The target was a HicB family antitoxin from a type II toxin-antitoxin system of Methanothrix. The site on it combined a helical surface with neighbouring strand and loop residues, and mixed hydrophobic side chains with charged ones.

Target sequence: MASQASAIEFLERYPLLEFQVGVRKFLPLVVTSLQVDYDQGLWSVSLPFLDAVGISSDFQEARQRLFEYIDLLWNEYVLCPEEDLGETGRMQRNLLLELFSVS

The binder was an antibody Fv, which began as: VH: QVQLVQSGAEVKKPGASVKVSCKASGYDFTSSIINWMRQAPGQGLEWMGWILPSLGFTTYADKFQGRVTFTLDTSISTAYMELSRLRSDDTAVYYCARTDLPSSETFGTLDIWGQGTLVTVSS VL: DVVMTQSPLSLPVTLGQPASISCRSSQSLVNSVGDTLLHWYLQKPGQSPQLLIYLASNRFSGVPDRFSGSGSGTDFTLKISRVEAEDVGVYYCMQKMQTPATFGQGTKLEIK

Modelled complex:
Amino acid sequence: MASQASAIEFLERYPLLEFQVGVRKFLPLVVTSLQVDYDQGLWSVSLPFLDAVGISSDFQEARQRLFEYIDLLWNEYVLCPEEDLGETGRMQRNLLLELFSVS
Amino acid sequence: QVQLVQSGAEVKKPGASVKVSCKASGYDFTSSIINWMRQAPGQGLEWMGWILPSLGFTTYADKFQGRVTFTLDTSISTAYMELSRLRSDDTAVYYCARTDLPSSETFGTLDIWGQGTLVTVSS
Amino acid sequence: DVVMTQSPLSLPVTLGQPASISCRSSQSLVNSVGDTLLHWYLQKPGQSPQLLIYLASNRFSGVPDRFSGSGSGTDFTLKISRVEAEDVGVYYCMQKMQTPATFGQGTKLEIK
């Protein structure tokens, strides 16, 4: 997609950094960028490897919606009792644990 | 039988690149993470990063950022590590190792290792 | 980076005697769900590393019960109750709590 120079610039402009949703603080355990698109008046801020996206006409609101969705995934998969998860759910849980340290 | 089989030893000159393969068999390649480590002669282990085969997502240790690239060929269940602009201190045995995502008991571990690939960088 | 410090670095042991290896981390290895992300590996001479102990205290499949792991937070111990000739090699602790994952320097176990 983007050239190597564009990818480096994108990482510098839109890095995935520490964020907070309510009482939970998410520290990324990987170095990556948010994917940001703007089309027809709407911002789309996403992490495609989680199938997570925030959409809004306001950039900061789109970012916040993405982070709120990540928090919902944390609740659904990490805070869910492991015995209530199937194989796909455990894969999602363990991927979230590889991606974030939450306090 | 679950295993990771790596490509053979390589001899390279400084400034060149090397690409090491890691072929998985006996399990679902897309349900795991492939980690890469190296071990210089007589030295300890150093983690280089990992790739998620299901999505092609990569993360690299800061030390290797910009010089290492992890890639995949999912049709043959194979991961690749390419290290560029080689220096003599890149001489090491390079290992791939699996983290099994469905298993909560072995989460975060390196439960299956490849046999290692010696890369020698000399002028 | 999380620093993993092993001691001793060289461990000569008489066959049949116990051995103990210490590993200390520069910060807590307990994640947000309460798992301790500390693992032990053995690299026998001429071989790739193999997993011995996961999550600080659990023996991996096929590992003899003479191996045990213990510890919490930042201080961890691997014990071998009776050393056998096949236990020779370099023992590594590894943390997976933070990126980059890091290993201790290794403890070389030898029969004296």
């Amino acid at each position: 997609m983007a050239s190597q120079a564009s990818a480096i610039e994108f990482l510098e402009r839109y890095p995935l950094l520490e964020f907070q949703v309510g009482v939970r603080k998410f520290l990324p355990l990987v170095v990556t960028s948010l994917q940001v698109d703007y089309d027809q008046g709407l911002w789309s801020v996403s992490l495609p490897f989680l199938d997570a996206v925030g959409i809004s006409s306001d950039f900061q609101e789109a970012r916040q919606r993405l982070f709120e969705y990540i928090d919902l995934l944390w609740n659904e998969y990490v805070l869910c009792p492991e015995e209530d998860l199937g194989e796909t759910g455990r894969m999602q849980r363990n991927l979230l644990l590889e991606l974030f340290s939450v306090s | 039988q679950v295993q990771l089989v790596q490509s053979g030893a390589e001899v390279k000159k400084p400034g060149a690149s090397v690409k090491v393969s890691c072929k998985a068999s006996g399990y679902d390649f897309t349900s795991s993470i492939i980690n890469w480590m190296r071990q210089a002669p007589g030295q300890g282990l150093e983690w280089m990063g990992w790739i998620l085969p299901s999505l092609g997502f990569t993360t690299y240790a800061d030390k290797f950022q910009g010089r290492v690239t992890f890639t995949l060929d999912t049709s043959i269940s194979t991961a690749y590590m390419e290290l560029s602009r080689l220096r003599s201190d890149d001489t090491a045995v390079y290992y791939c190792a699996r983290t099994d995502l469905p298993s909560s008991e072995t989460f975060g571990t390196l439960d299956i290792w490849g046999q290692g690939t010696l890369v020698t960088v000399s002028s | 980076d999380v620093v993993m410090t092993q001691s001793p670095l060289s461990l000569p042991v008489t066959l049949g005697q116990p051995a103990s290896i210490s590993c200390r981390s520069s910060q807590s290895l307990v994640n947000s769900v309460g798992d301790t992300l500390l693992h032990w590996y053995l690299q026998k001479p001429g071989q790739s590393p193999q997993l011995l102990i996961y999550l600080a205290s659990n023996r991996f499949s096929g590992v003899p019960d003479r191996f045990s792991g213990s510890g919490s937070g930042t201080d961890f111990t691997l014990k071998i109750s009776r050393v056998e000739a096949e236990d020779v090699g370099v023992y590594y602790c590894m943390q997976k709590m933070q990126t980059p994952a890091t290993f201790g320097q290794g403890t070389k176990l030898e029969i004296k």

Binder residues are marked HC for the heavy chain or LC for the light chain and are numbered sequentially along each; unmarked residues belong to the target. Each variant was made from the best design so far, the incumbent, and compared with it. All structures, and all judgements of stronger or weaker binding, were computed rather than measured.

## Tryptophan at HC 57

There was reason to expect that tryptophan in place of HC Phe57 made binding weaker. In CDR-H2, the phenylalanine lay against Val30, Thr32 and Phe49. Tryptophan kept these partners and added a hydrogen bond to Thr32, but HC Leu101 lost its packing against Asn94. The larger ring may have disturbed the fit elsewhere.

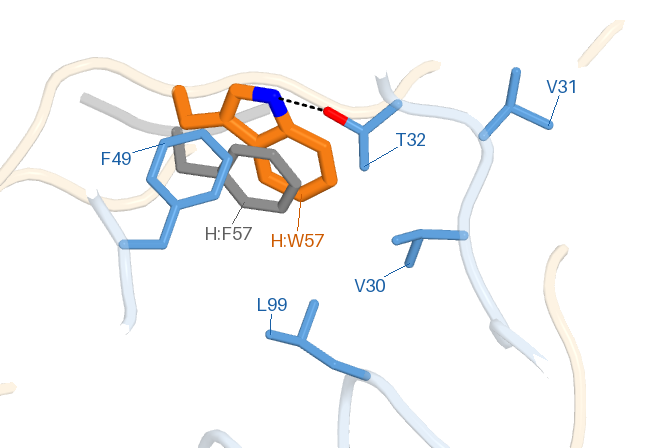
Tryptophan (orange) in place of HC Phe57 (gray), with target residues including Val30, Thr32 and Phe49 (blue). In every panel, a dashed line is a polar contact in that particular model; a bond that most other predictions lack is treated as absent in the text.

## Alanine at LC 33

With alanine in place of LC Val33, predicted binding came out far weaker than the incumbent's. This CDR-L1 valine only grazed Val78, Arg93 and Leu97, yet the variant could not be placed reliably on the target. The branched side chain may have supported the shape of its loop.

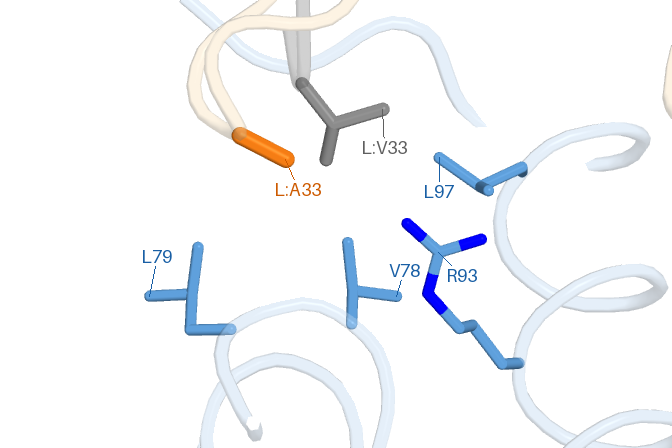
Alanine in place of LC Val33, with target Val78, Arg93 and Leu97.

## Threonine at HC 104

After threonine was put in place of HC Ser104, the binder was predicted to hold on about as tightly as the incumbent, which was retained. The serine, in CDR-H3, touched Glu82 and hydrogen-bonded to it. Threonine gave up the bond but rested against both Glu82 and Arg90, apparently an even exchange.

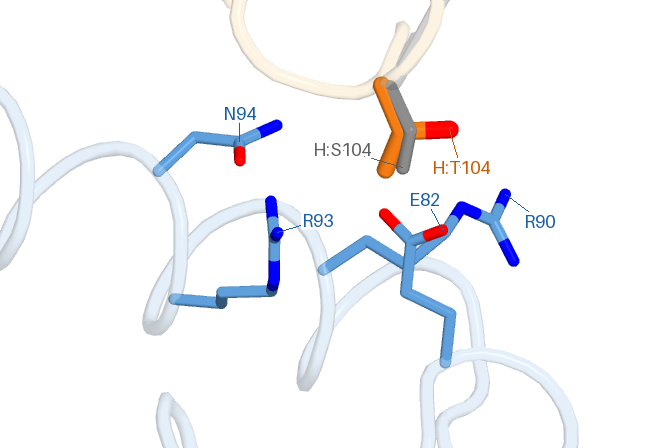
Threonine in place of HC Ser104, with target Glu82 and Arg90.

## Glycine at LC 31

For the variant with glycine in place of LC Asn31, computed binding strength shrank sharply. The asparagine had only marginal contact with Leu97, too little to explain why no dependable complex emerged without it. Glycine frees the backbone and may have loosened CDR-L1.

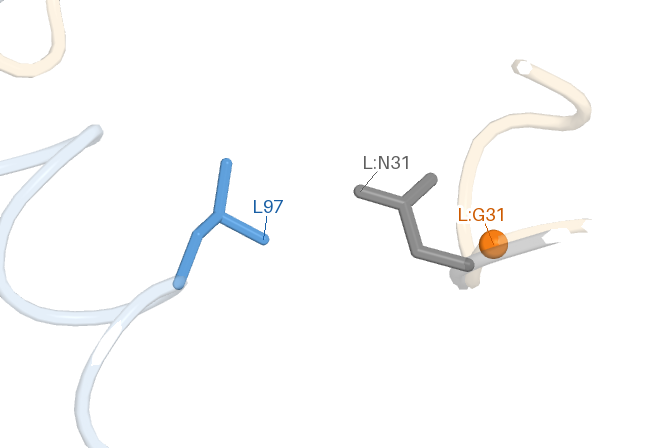
Glycine in place of LC Asn31, overlaid on the incumbent's pose, with target Leu97.

## Threonine at HC 108

Threonine in place of HC Gly108 was expected to make binding stronger, and the variant became the incumbent. Both residues merely brushed Glu98. Elsewhere, LC Ser32 settled against Trp74, while HC Ile33 lost its packing with Glu98 and HC Ser104 lost both its packing and its hydrogen bond with Glu82. These shifts did not clearly account for the gain; threonine may have steadied CDR-H3 by restricting its backbone.

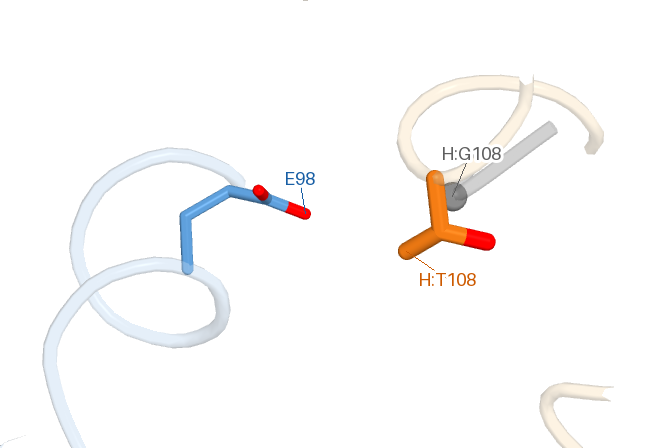
Threonine in place of HC Gly108, with target Glu98.

## Isoleucine at HC 107

With isoleucine in place of HC Phe107, modelled binding came out much weaker than the incumbent's. The phenyl ring had rested on the helical residues Asn94 and Leu97, whereas the variant found no convincing position on the target. Hydrophobicity alone seemed insufficient, perhaps because a side chain branched near the backbone could not lie along the helix as a flat ring did.

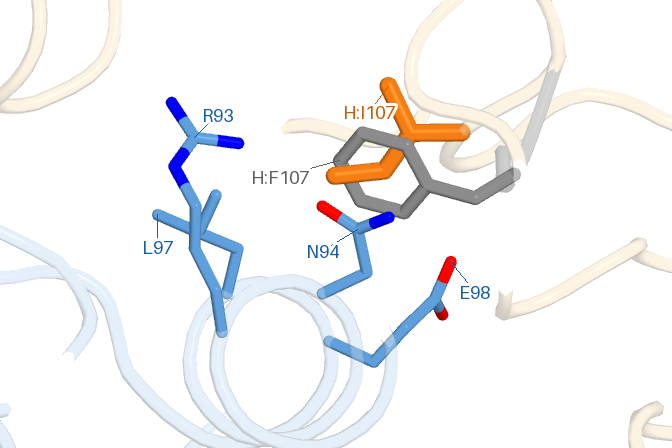
Isoleucine in place of HC Phe107, with target Asn94 and Leu97.

## Threonine at LC 97

After threonine was put in place of LC Met97, the binder was predicted to grip the target more tightly, and the change was carried forward. The methionine, in CDR-L3, skimmed Leu29 and Ser101; threonine skimmed only Leu29. Nearby, LC Thr99 recovered the packing against Leu29 that it had shown at the start, suggesting that the shorter side chain let the loop sit closer.

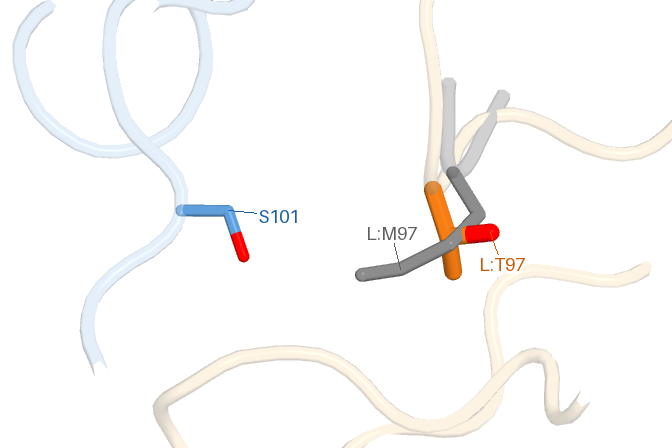
Threonine in place of LC Met97, with target Ser101.

## Lysine at HC 55

For the variant with lysine in place of HC Leu55, predicted binding strength grew, making it the new incumbent. Leucine had leaned on Phe49. Lysine preserved that contact and added a salt bridge to Asp51, a likely source of the gain, since a hydrocarbon stem with a positive tip suits an aromatic ring beside an acid. The backbone of HC Pro102 also gained a hydrogen bond to Arg90, while that of HC Gly66 lost its bond to Gln4.

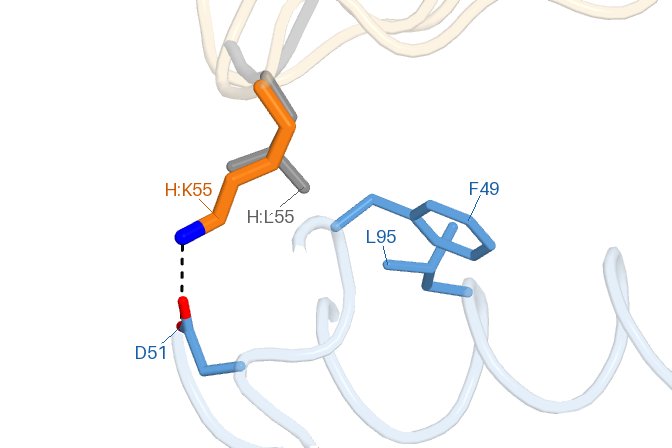
Lysine in place of HC Leu55, with target Phe49 and Asp51.

## Methionine at HC 101

There was reason to expect far weaker binding from methionine in place of HC Leu101. The leucine sat against Asn94 and Leu95, with its backbone hydrogen-bonded to Asn94. Methionine lost all of this and made only glancing contact with Glu87. Its longer, more flexible chain apparently failed to seat CDR-H3 on the helix.

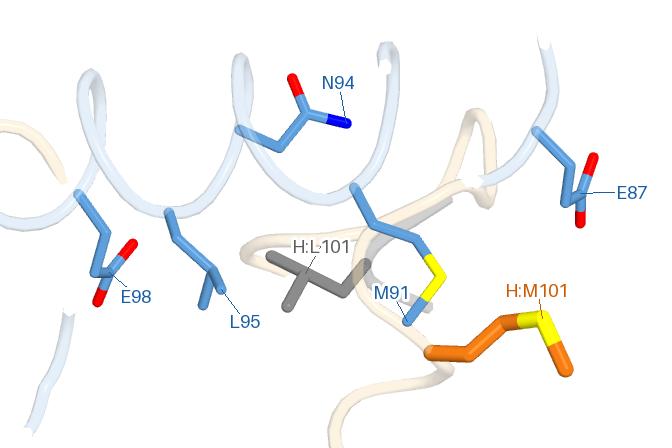
Methionine in place of HC Leu101, with target Glu87, Asn94 and Leu95.

## Valine at HC 101

With valine in place of HC Leu101, computed binding came out weaker than the incumbent's. The backbone hydrogen bond to Asn94 survived, and the bond from HC Gly66 to Gln4 returned, but packing against Asn94 and Leu95 disappeared. Valine was probably too short. Taken with methionine, it pointed to a need for leucine's particular shape.

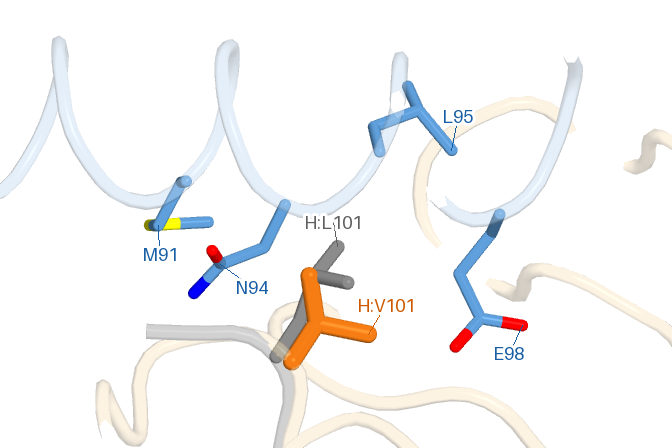
Valine in place of HC Leu101, with target Asn94 and Leu95.

## Tyrosine at HC 107

After tyrosine was put in place of HC Phe107, the modelled hold on the target was about as tight as before, and phenylalanine stayed. Either ring covered Asn94 and Leu97, and in the variant HC Ile33 also packed against Glu98. The shared ring seemed to be what mattered, with the hydroxyl merely tolerated.

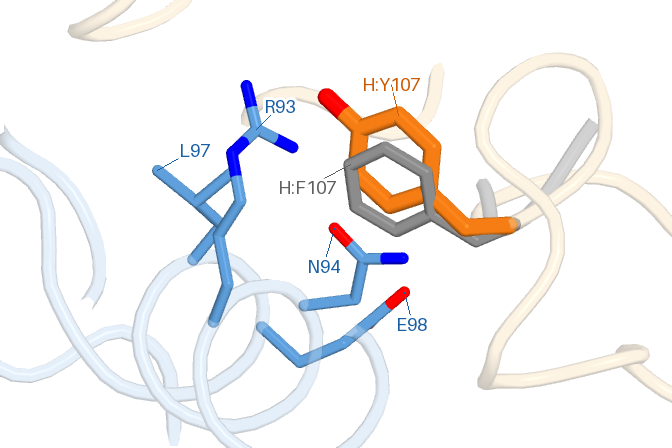
Tyrosine in place of HC Phe107, with target Asn94, Leu97 and Glu98.

## Glycine at HC 104

For the variant with glycine in place of HC Ser104, predicted binding strength persisted, and the incumbent stood. By this stage the serine only brushed Glu82 and Arg90, and glycine kept a faint contact with Glu82. The hydroxyl appeared to be contributing little.

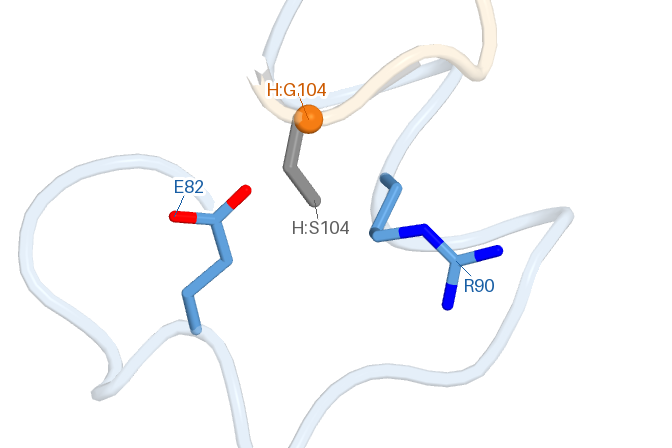
Glycine in place of HC Ser104, with target Glu82 and Arg90.

## Valine at HC 33

Valine in place of HC Ile33 was expected to weaken binding greatly. In the incumbent, this CDR-H1 isoleucine scarcely reached Glu98, yet shortening it by one carbon left no trustworthy bound arrangement. Direct contacts did not explain the loss; isoleucine may have braced the neighbouring loops.

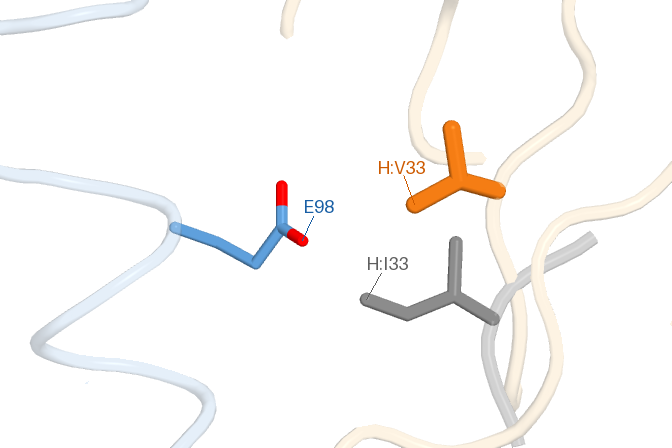
Valine in place of HC Ile33, with target Glu98.

## Tyrosine at HC 57 and serine at HC 107

With tyrosine in place of HC Phe57 and serine in place of HC Phe107, predicted binding came out weaker than the incumbent's. Tyrosine kept Thr32 and Phe49 but lost Val30. Serine stayed against Asn94 and hydrogen-bonded to it, but no longer reached Leu97. Each change thus gave up a hydrophobic contact, and the decline could not be assigned to either alone.

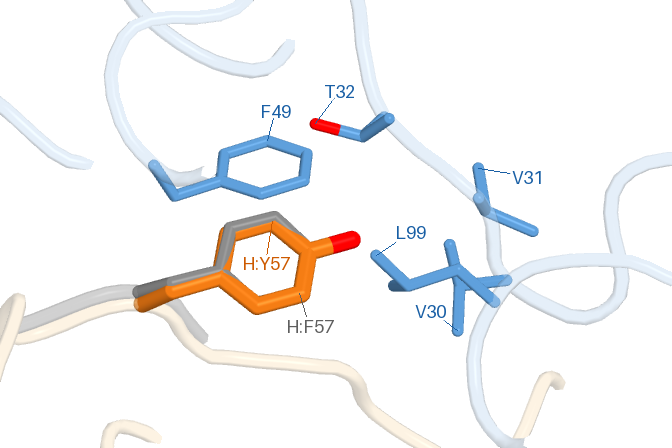
Tyrosine in place of HC Phe57, with target Val30, Thr32 and Phe49.

## Leucine at HC 59

After leucine was put in place of HC Thr59, the binder was predicted to hold on far more loosely. Threonine both touched Val30 and hydrogen-bonded to the backbone of Val31. The variant yielded no credible complex, plausibly because leucine lacked the hydroxyl and brought extra bulk close to the target's main chain.

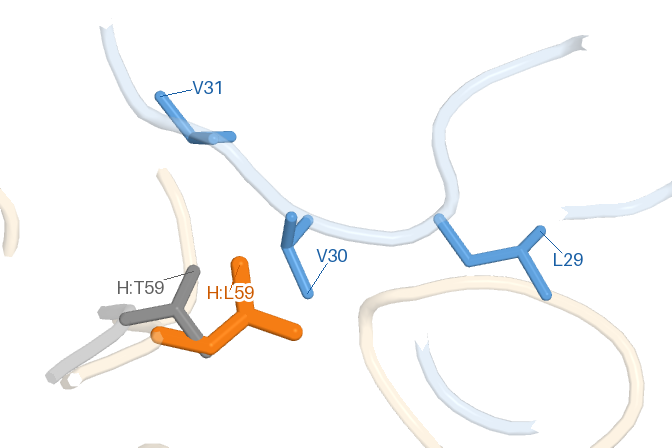
Leucine in place of HC Thr59, overlaid on the incumbent's pose, with target Leu29, Val30 and Val31.

## Lysine at HC 104

For the variant with lysine in place of HC Ser104, computed binding strength held about level, and the change was not kept. Where serine had grazed Glu82 and Arg90, lysine lay against Arg90, bringing positive charges close together. Repulsion may have cancelled any benefit of the added packing.

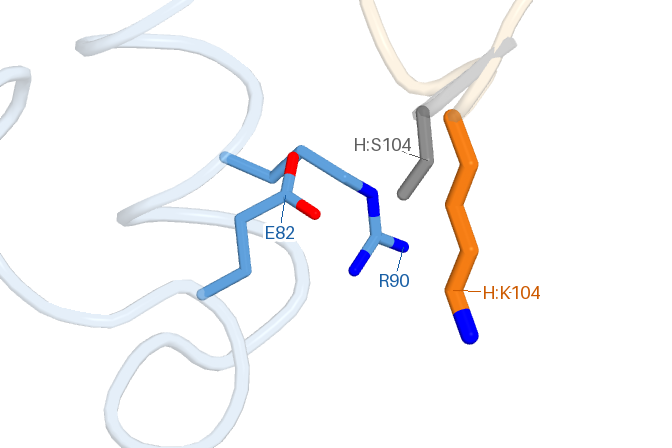
Lysine in place of HC Ser104, with target Glu82 and Arg90.

## Glutamine at HC 104 and phenylalanine at HC 110

There was reason to expect that glutamine in place of HC Ser104, together with phenylalanine in place of HC Leu110, made binding stronger, and both were adopted. Glutamine turned serine's light touch on Arg90 into packing, without lysine's charge. Neither residue at HC 110 made lasting contact with the target, so any effect there was presumably indirect. The contributions of the two changes could not be separated.

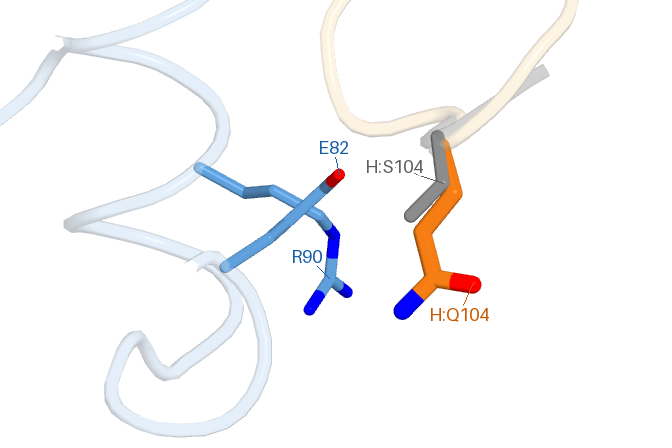
Glutamine in place of HC Ser104, with target Glu82 and Arg90.

## Arginine at HC 31 and glutamine at HC 57

With arginine in place of HC Ser31 and glutamine in place of HC Phe57, modelled binding came out far weaker than the incumbent's. The serine had touched Met91, and the phenylalanine had nestled among Val30, Thr32, Phe49 and Leu99. Neither replacement kept a stable contact, the binder shifted on the target, and HC Leu101 parted from Leu95. Long polar side chains probably suited these largely hydrophobic surfaces poorly, though either change could have dominated.

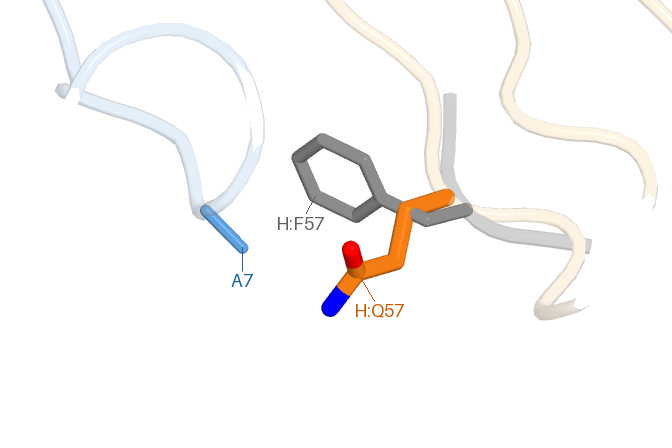
Glutamine in place of HC Phe57, with the incumbent overlaid on the new pose and target Ala7 shown.

## The resulting design and the target's preferences

The best design overall carried HC Lys55, HC Gln104, HC Thr108, HC Phe110 and LC Thr97. It was predicted to bind far better than the starting design, and its interface was modelled with confidence.

Its sequence was: VH: QVQLVQSGAEVKKPGASVKVSCKASGYDFTSSIINWMRQAPGQGLEWMGWILPSKGFTTYADKFQGRVTFTLDTSISTAYMELSRLRSDDTAVYYCARTDLPSQETFTTFDIWGQGTLVTVSS VL: DVVMTQSPLSLPVTLGQPASISCRSSQSLVNSVGDTLLHWYLQKPGQSPQLLIYLASNRFSGVPDRFSGSGSGTDFTLKISRVEAEDVGVYYCMQKTQTPATFGQGTKLEIK

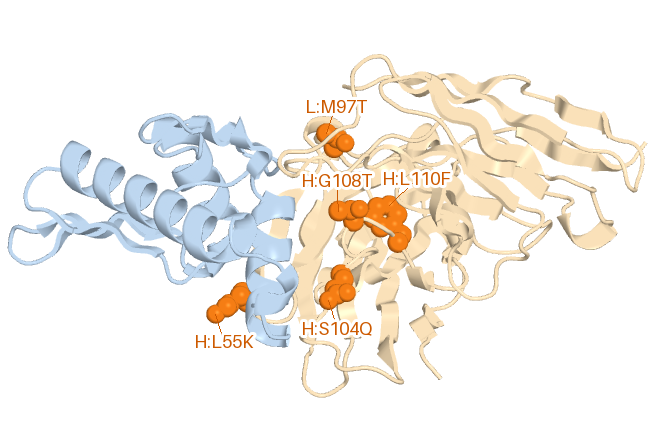
The final complex, with the target pale blue, the binder pale orange and the side chains that differ from the start as orange spheres.

On the helical surface around Asn94, the predictions favored leucine at HC 101 over methionine or valine, and phenylalanine or tyrosine at HC 107 over isoleucine. HC 104 was permissive, with glutamine favored when accompanied by HC Phe110. Against the target's loops, they favored phenylalanine at HC 57, a small hydrogen-bonding threonine at HC 59, and lysine at HC 55 to engage both Phe49 and Asp51. Hydrophobic contacts from HC Trp50 and HC Leu52, the salt bridge from LC Lys96 to Glu98 and the hydrogen bond from LC Thr99 to Leu29 featured in both the starting and final designs, but those positions were never varied.

Lightly contacting positions mattered as well. The predictions favored threonine at HC 108 and LC 97, and disfavored trimming HC Ile33, LC Asn31 or LC Val33. More broadly, they favored adding a polar interaction while preserving the existing packing, and offered no gain where a new hydrogen bond came at that packing's expense.